Researcher: The target is chorismate mutase from Pseudomonas: MSLDTCDGHGHGHGHGHGNGNASAELQPYRKQLDRINELLVDLLAERMQVCRLIARVKSARGIAIMQPLRVNSTLDQVRALSGPRKLRPEYLDGLFRLIIEETCDEERRVMAVLEASPEGREPCAR

The starting binder is a nanobody, numbered sequentially along its chain: QVQLQESGGGLVQAGGSLRLSCAASGSGFTLLLMDWDRQAPGKQRELVATISRNGYTYYADSVKGRFTISRDNAKNTVYLQMNSLKPEDTAVYYCNALPQDDDLRYSAYWGQGTQVTVSS

The two are predicted to dock like this:
């Protein structure tokens, strides 16, 4: 729908569209998207901080990184959000699979560092 | 490189309070998590409380409602307010930090510990 997102290979029909003013006409909406993108990244960062805290707790309690029932529950939840928000459920499923995969990788990295620094090795081993 | 310095430990009567502090010094890192562990004589180390950079917290069941973790990101300092102390809280308390450097690599650091002794 947006002229920005689809203008790469539009076939010309001889119409003289958007010479000097097409970009200016869309600027307010592009600015809105830029702001929304920033908020999305902020929420992903916040979500990741919760996941890092969870990884610390898992390390302390000896709990495994992968919890398939929790992953399935999360995917079920986000698919259920799709209808009221007019989003495709397969889109949210694919998106959240990427988010969860990155989360699991981050938890793996955090837990590996915590387990590699056992007590009593070096006082400042960091 | 991160260096951690705990303070605030000591001897206190049961029912009393103590406030522990841990300051991280150094440069080239962001502290993503800071937490407190403790180890009593002859016991395994246990996680007491942890706090994320944006303020999410976790508490062990044994301290919930009595201890409060907080942090000052500008000072790279974490605090543990310990109220209603019990003899069972007697332990060496260790500060931990999970820094991330500018290359997004993690490391983990432990302080030297501060003794807390709660007399009955």

Modeller: Every structure and outcome here is a computed prediction, and none is a laboratory measurement.

Researcher: The first round is A108L+Y109H, in the binder's CDR3. Ala108 rests against target Val113 and Leu114, while Tyr109 has no steady contact. What happens?

Modeller: Computed binding is about level, so the starting design remains the running best. Leu108 keeps only the Leu114 contact, and His109 stays uninvolved. The larger side chain at 108 apparently adds no useful packing.

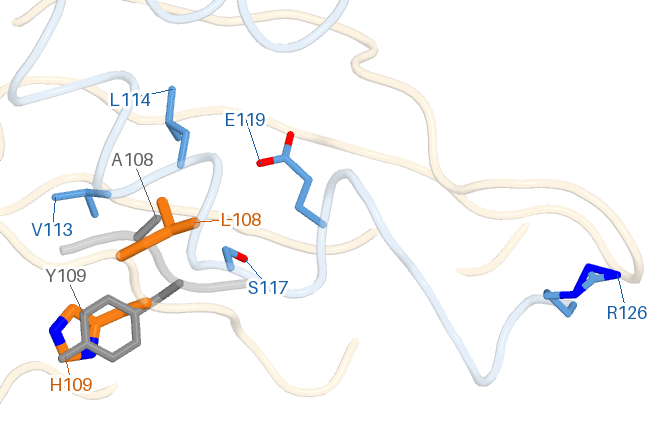
A108L+Y109H near target Val113 and Leu114, with old side chains gray, new ones orange and target residues blue. In every panel, a dashed line is a polar contact in that particular model; the description keeps to bonds found in a majority of the models.

Researcher: What about L33Y+N54D? Leu33 in CDR1 lies against target Arg52, Leu53 and Arg56, and Asn54 in CDR2 touches target Gln49.

Modeller: The calculation strongly disfavors the pair and finds no reliable pose. Tyrosine may crowd the leucine's site, or aspartate may be repelled by nearby target Glu46.

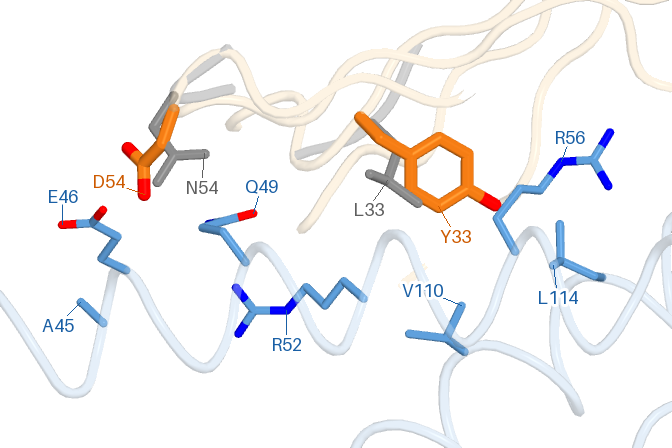
L33Y+N54D with target Glu46, Gln49, Arg52 and Arg56.

Researcher: And D35Y+A108Q? Asp35 in CDR1 forms a salt bridge with target Arg56, and Ala108 meets target Val113 and Leu114.

Modeller: This variant is far less likely to bind, by the model, and its placement is uncertain. A bulky ring may not fit at 35, and polar glutamine may suit the hydrophobic patch poorly.

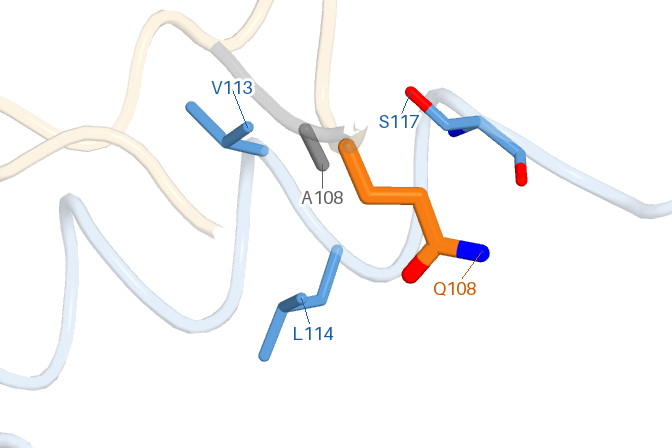
A108Q, laid onto the earlier pose, beside target Val113 and Leu114.

Researcher: Next is L32Q+Y109M. Leu32 in CDR1 has a backbone hydrogen bond with target Gln49 and leans on target Arg52. Tyr109 makes no lasting contact.

Modeller: Computed binding goes up, making this the running best. Gln32 hydrogen-bonds to Gln49 and still lies along Arg52, which binder Tyr106 now packs against too. Met109 has no steady partner. An amide plausibly suits these polar neighbors better than leucine, though neither mutation appears alone.

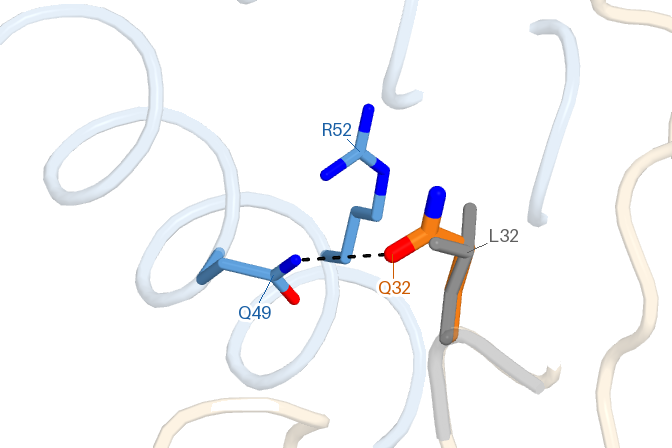
L32Q with target Gln49 and Arg52.

Researcher: How does L33E+N96D fare? Leu33 contacts target Arg52, Leu53 and Arg56, while Asn96 in CDR3 only grazes Arg56.

Modeller: Computed binding drops sharply, with no trustworthy pose. Acids look attractive beside arginines, but the leucine probably covers their hydrocarbon stems, and burying a charge there would be costly.

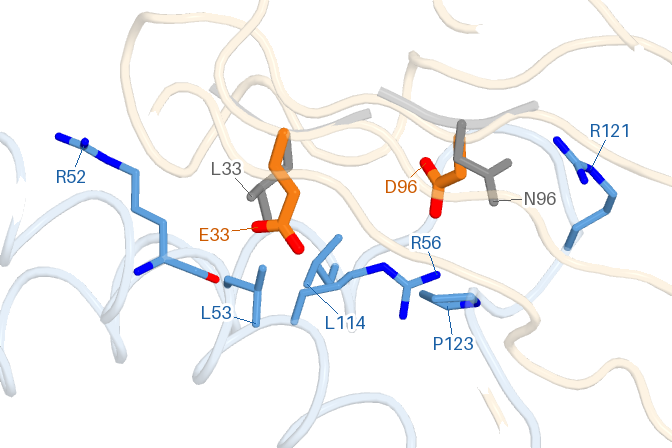
L33E+N96D, laid onto the earlier pose, near target Arg52, Leu53 and Arg56.

Researcher: Then R53I+L98N. The binder's Arg53 in CDR2 brushes target Gln49, and Leu98 in CDR3 sits against target Val110.

Modeller: The calculation disfavors it heavily. Ile53 packs against Gln49, and Asn98 touches target Leu114 instead of Val110. Despite gains elsewhere, binder Tyr106 loses its packing on target Arg52, and binder Trp110 loses target Ser117 and Glu119. Removing a hydrophobic support may unsettle that side of the interface.

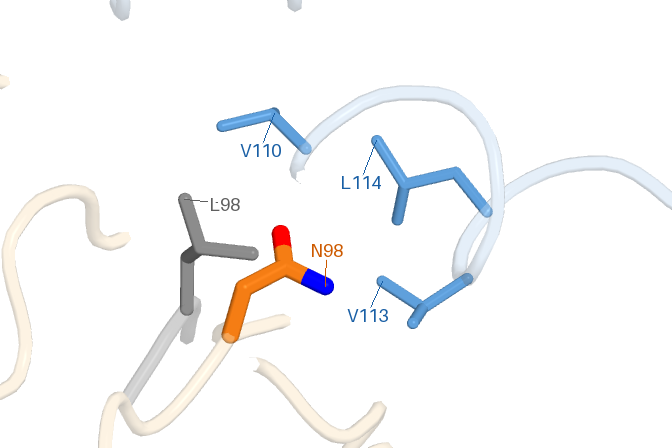
L98N with target Val110, Val113 and Leu114.

Researcher: What of Y56F+Y58I, both in CDR2? Tyr56 hydrogen-bonds to target Glu46 and packs against it and Val50. Tyr58 covers target Leu53 and Val57.

Modeller: By the model, it is less likely to bind. Ile58 keeps both contacts, and Phe56 spreads over target Glu46, Gln49, Val50 and Leu53 but has no hydroxyl to donate. The broader packing may not repay the lost hydrogen bond.

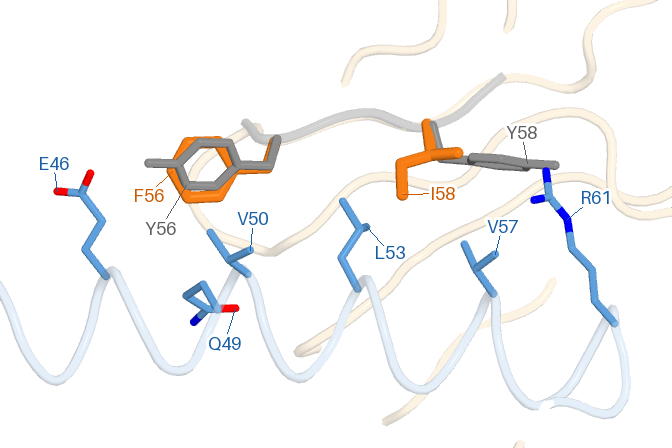
Y56F+Y58I with target Glu46, Val50, Leu53 and Val57.

Researcher: Now D35G+R53Y. Asp35 has its salt bridge to target Arg56, and the binder's Arg53 hardly reaches target Gln49.

Modeller: The calculation favors this pair, which becomes the running best, on top of L32Q+Y109M. Gly35 has no steady contact, while Tyr53 gains a backbone hydrogen bond with Gln49. Binder Gln32 adds a hydrogen bond to target Arg52, and binder Ala108 regains target Leu114. The salt bridge seems dispensable, perhaps because binder Asp37 also pairs with Arg56. Either mutation could be responsible for the gain.

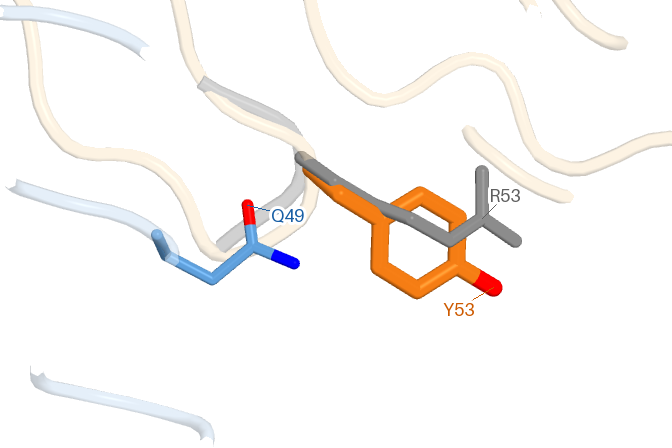
R53Y beside target Gln49.

Researcher: What does S52P+N54A do in CDR2? Ser52 skims target Gln49 and Leu53, and Asn54 rests on Gln49.

Modeller: Computed binding falls steeply, and no dependable pose emerges. Proline restricts the backbone and asparagine often supports turns, so the loop may lose its shape.

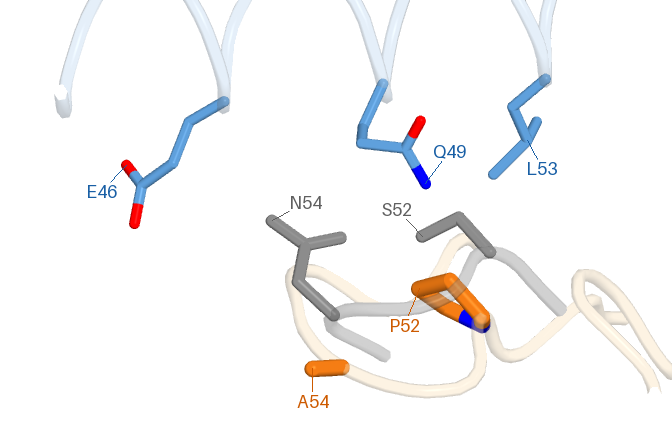
S52P+N54A near target Glu46, Gln49 and Leu53.

Researcher: And Q32R+Y56N? Gln32 hydrogen-bonds to target Gln49 and Arg52. Tyr56 holds target Glu46 and Val50.

Modeller: It is much less likely to bind, by the model, which cannot place it confidently. Arg32 would put a positive charge beside Arg52, and asparagine is probably too short to replace the tyrosine.

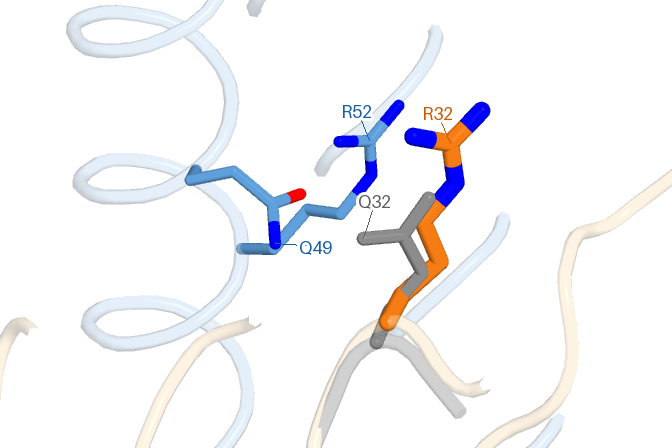
Q32R with target Gln49 and Arg52.

Researcher: Consider Y53H+Y106I. Tyr53 has the backbone bond with target Gln49. Tyr106 in CDR3 hydrogen-bonds to target Arg52 and Glu106, packing against both as well as Arg109, Val110 and Val113.

Modeller: The pair is strongly disfavored by the calculation, and the pose is unresolved. Isoleucine offers neither the ring nor the hydroxyl, which is a likely cause, although His53 may contribute.

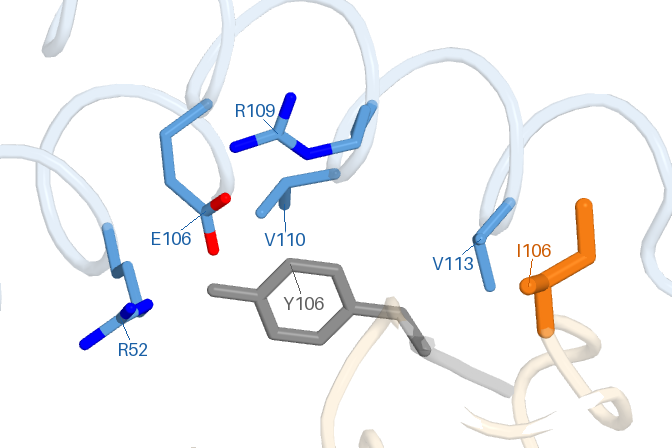
Y106I among target Arg52, Glu106, Arg109, Val110 and Val113.

Researcher: What about Y53H+Y58R? Tyr53 bonds with target Gln49, while Tyr58 lies over target Leu53 and Val57 and now hydrogen-bonds to Arg61.

Modeller: Computed binding plunges, leaving no convincing pose. Arg58 would face another arginine and cover the hydrophobic residues poorly. Again, histidine's share is unknown.

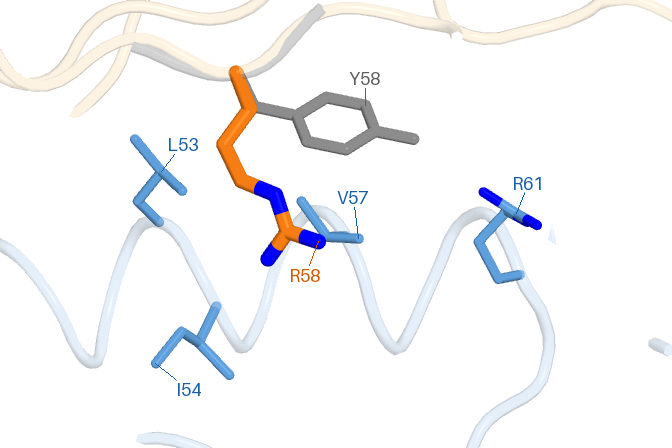
Y58R, laid onto the earlier pose, with target Leu53, Val57 and Arg61.

Researcher: Next comes L33V+Y56L. Leu33 touches target Arg52, Leu53 and Arg56, and Tyr56 engages target Glu46 and Val50.

Modeller: Computed binding goes down. Val33 keeps the arginines but misses Leu53, and Leu56 packs against target Val50 and Leu53 without Glu46. Binder Tyr53 also loses its bond with target Gln49, and binder Arg45 its salt bridge to target Glu119. Staying hydrophobic seems insufficient when the side chains are shorter.

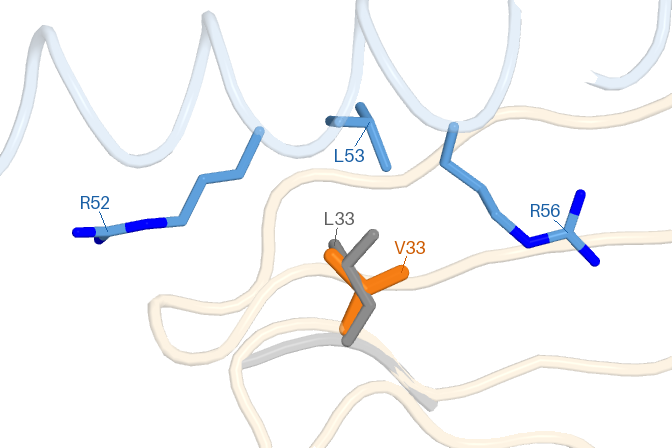
L33V with target Arg52, Leu53 and Arg56.

Researcher: And N54L+Y106L? Asn54 touches target Gln49, and Tyr106 bridges target Arg52 and the helix carrying Glu106.

Modeller: The model rates it far less likely to bind and settles on no pose. Leucine cannot supply the tyrosine's hydrogen bonds, and replacing Asn54 may also disturb CDR2.

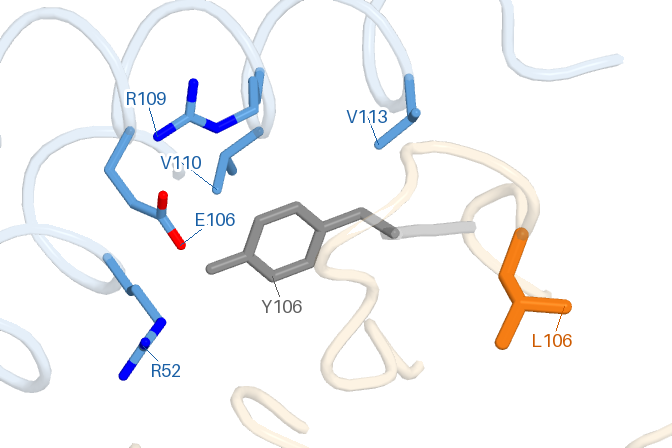
Y106L, laid onto the earlier pose, near target Arg52, Glu106 and Val110.

Researcher: How about Y56I+Q100Y? Tyr56 contacts target Glu46 and Val50, while Gln100 in CDR3 is at the fringe of target Arg52 and Glu106.

Modeller: It is heavily disfavored by the calculation. Ile56 meets target Val50 and Leu53 but not Glu46, and Tyr100 finds no steady partner. Binder Tyr53 loses its Gln49 bond, and binder Tyr106 its Arg52 packing. Giving up Glu46 probably matters again, but the contacts don't explain why this drop is so large.

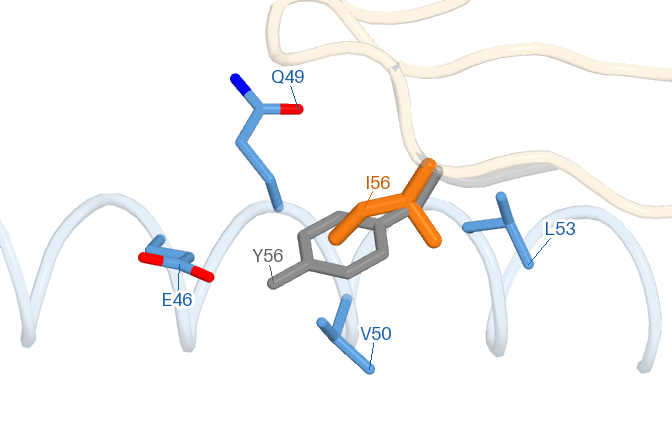
Y56I with target Glu46, Val50 and Leu53.

Researcher: Then Y56L+Y58R. These CDR2 tyrosines cover target Val50, Leu53 and Val57, and hydrogen-bond to target Glu46 and Arg61, respectively.

Modeller: Computed binding falls a long way, without a credible pose. Losing both rings probably strips the cover from this hydrophobic strip, and Arg58 may repel Arg61.

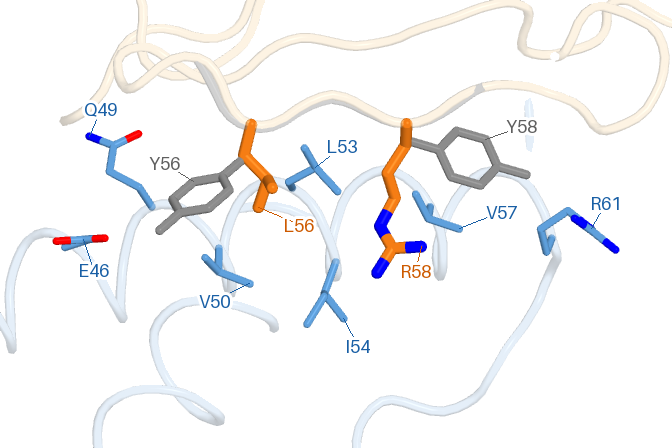
Y56L+Y58R, laid onto the earlier pose, along target Glu46, Val50, Val57 and Arg61.

Researcher: And L33Q+Y106T? Leu33 sits on target Arg52, Leu53 and Arg56. Tyr106 shares Arg52 and also contacts target Glu106, Arg109, Val110 and Val113.

Modeller: This is much less likely to bind, by the model, and no clear pose appears. Glutamine makes a hydrophobic contact polar, and threonine's hydroxyl probably cannot reach where tyrosine's does.

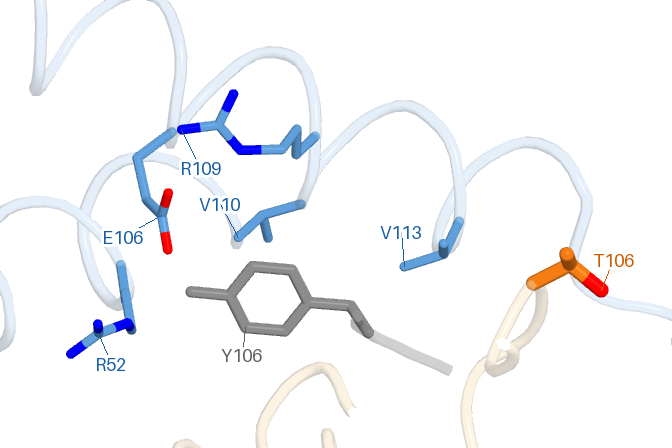
Y106T, laid onto the earlier pose, near target Arg52, Glu106 and Val113.

Researcher: Which design is best overall?

Modeller: The one carrying L32Q+D35G+R53Y+Y109M. The calculation favors it greatly over the start, with moderate confidence in its interface. Its sequence is: QVQLQESGGGLVQAGGSLRLSCAASGSGFTLQLMGWDRQAPGKQRELVATISYNGYTYYADSVKGRFTISRDNAKNTVYLQMNSLKPEDTAVYYCNALPQDDDLRYSAMWGQGTQVTVSS

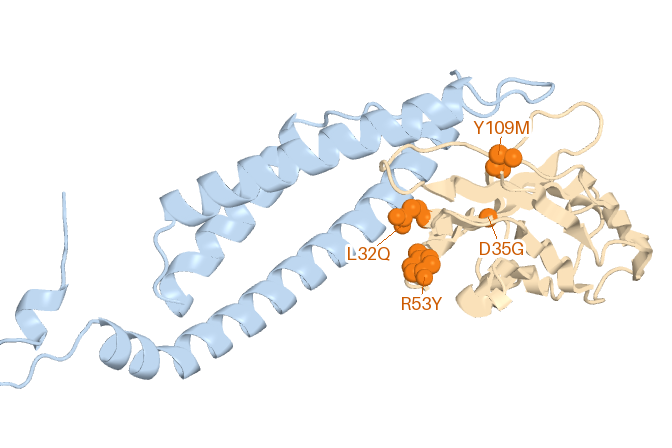
The whole final complex, target pale blue and binder pale orange, with side chains that differ from the start as orange spheres.

Researcher: What does this target want from a binder?

Modeller: The predictions favor hydrophobic cover for its helices, edged with hydrogen bonds. Binder Tyr56 and Tyr58 cover target Val50, Leu53 and Val57 while bonding to Glu46 and Arg61. Binder Tyr106 similarly links target Arg52 and Glu106. Leucines suit binder positions 33 and 98, and alanine suffices at 108.

Around target Gln49, the favored binder residues are Gln32, Tyr53 and Asn54. The binder's framework supplies salt bridges, from Asp37 to target Arg56 and from Arg45 to target Glu119, while position 35 can be as small as glycine.

The predictions argue against replacing the tyrosines at 56, 58 or 106, making position 33 polar, bulkier or shorter, altering the turn around 54, or pointing arginines at the target's own. Because every mutation comes paired with another, these preferences for single positions remain inferences.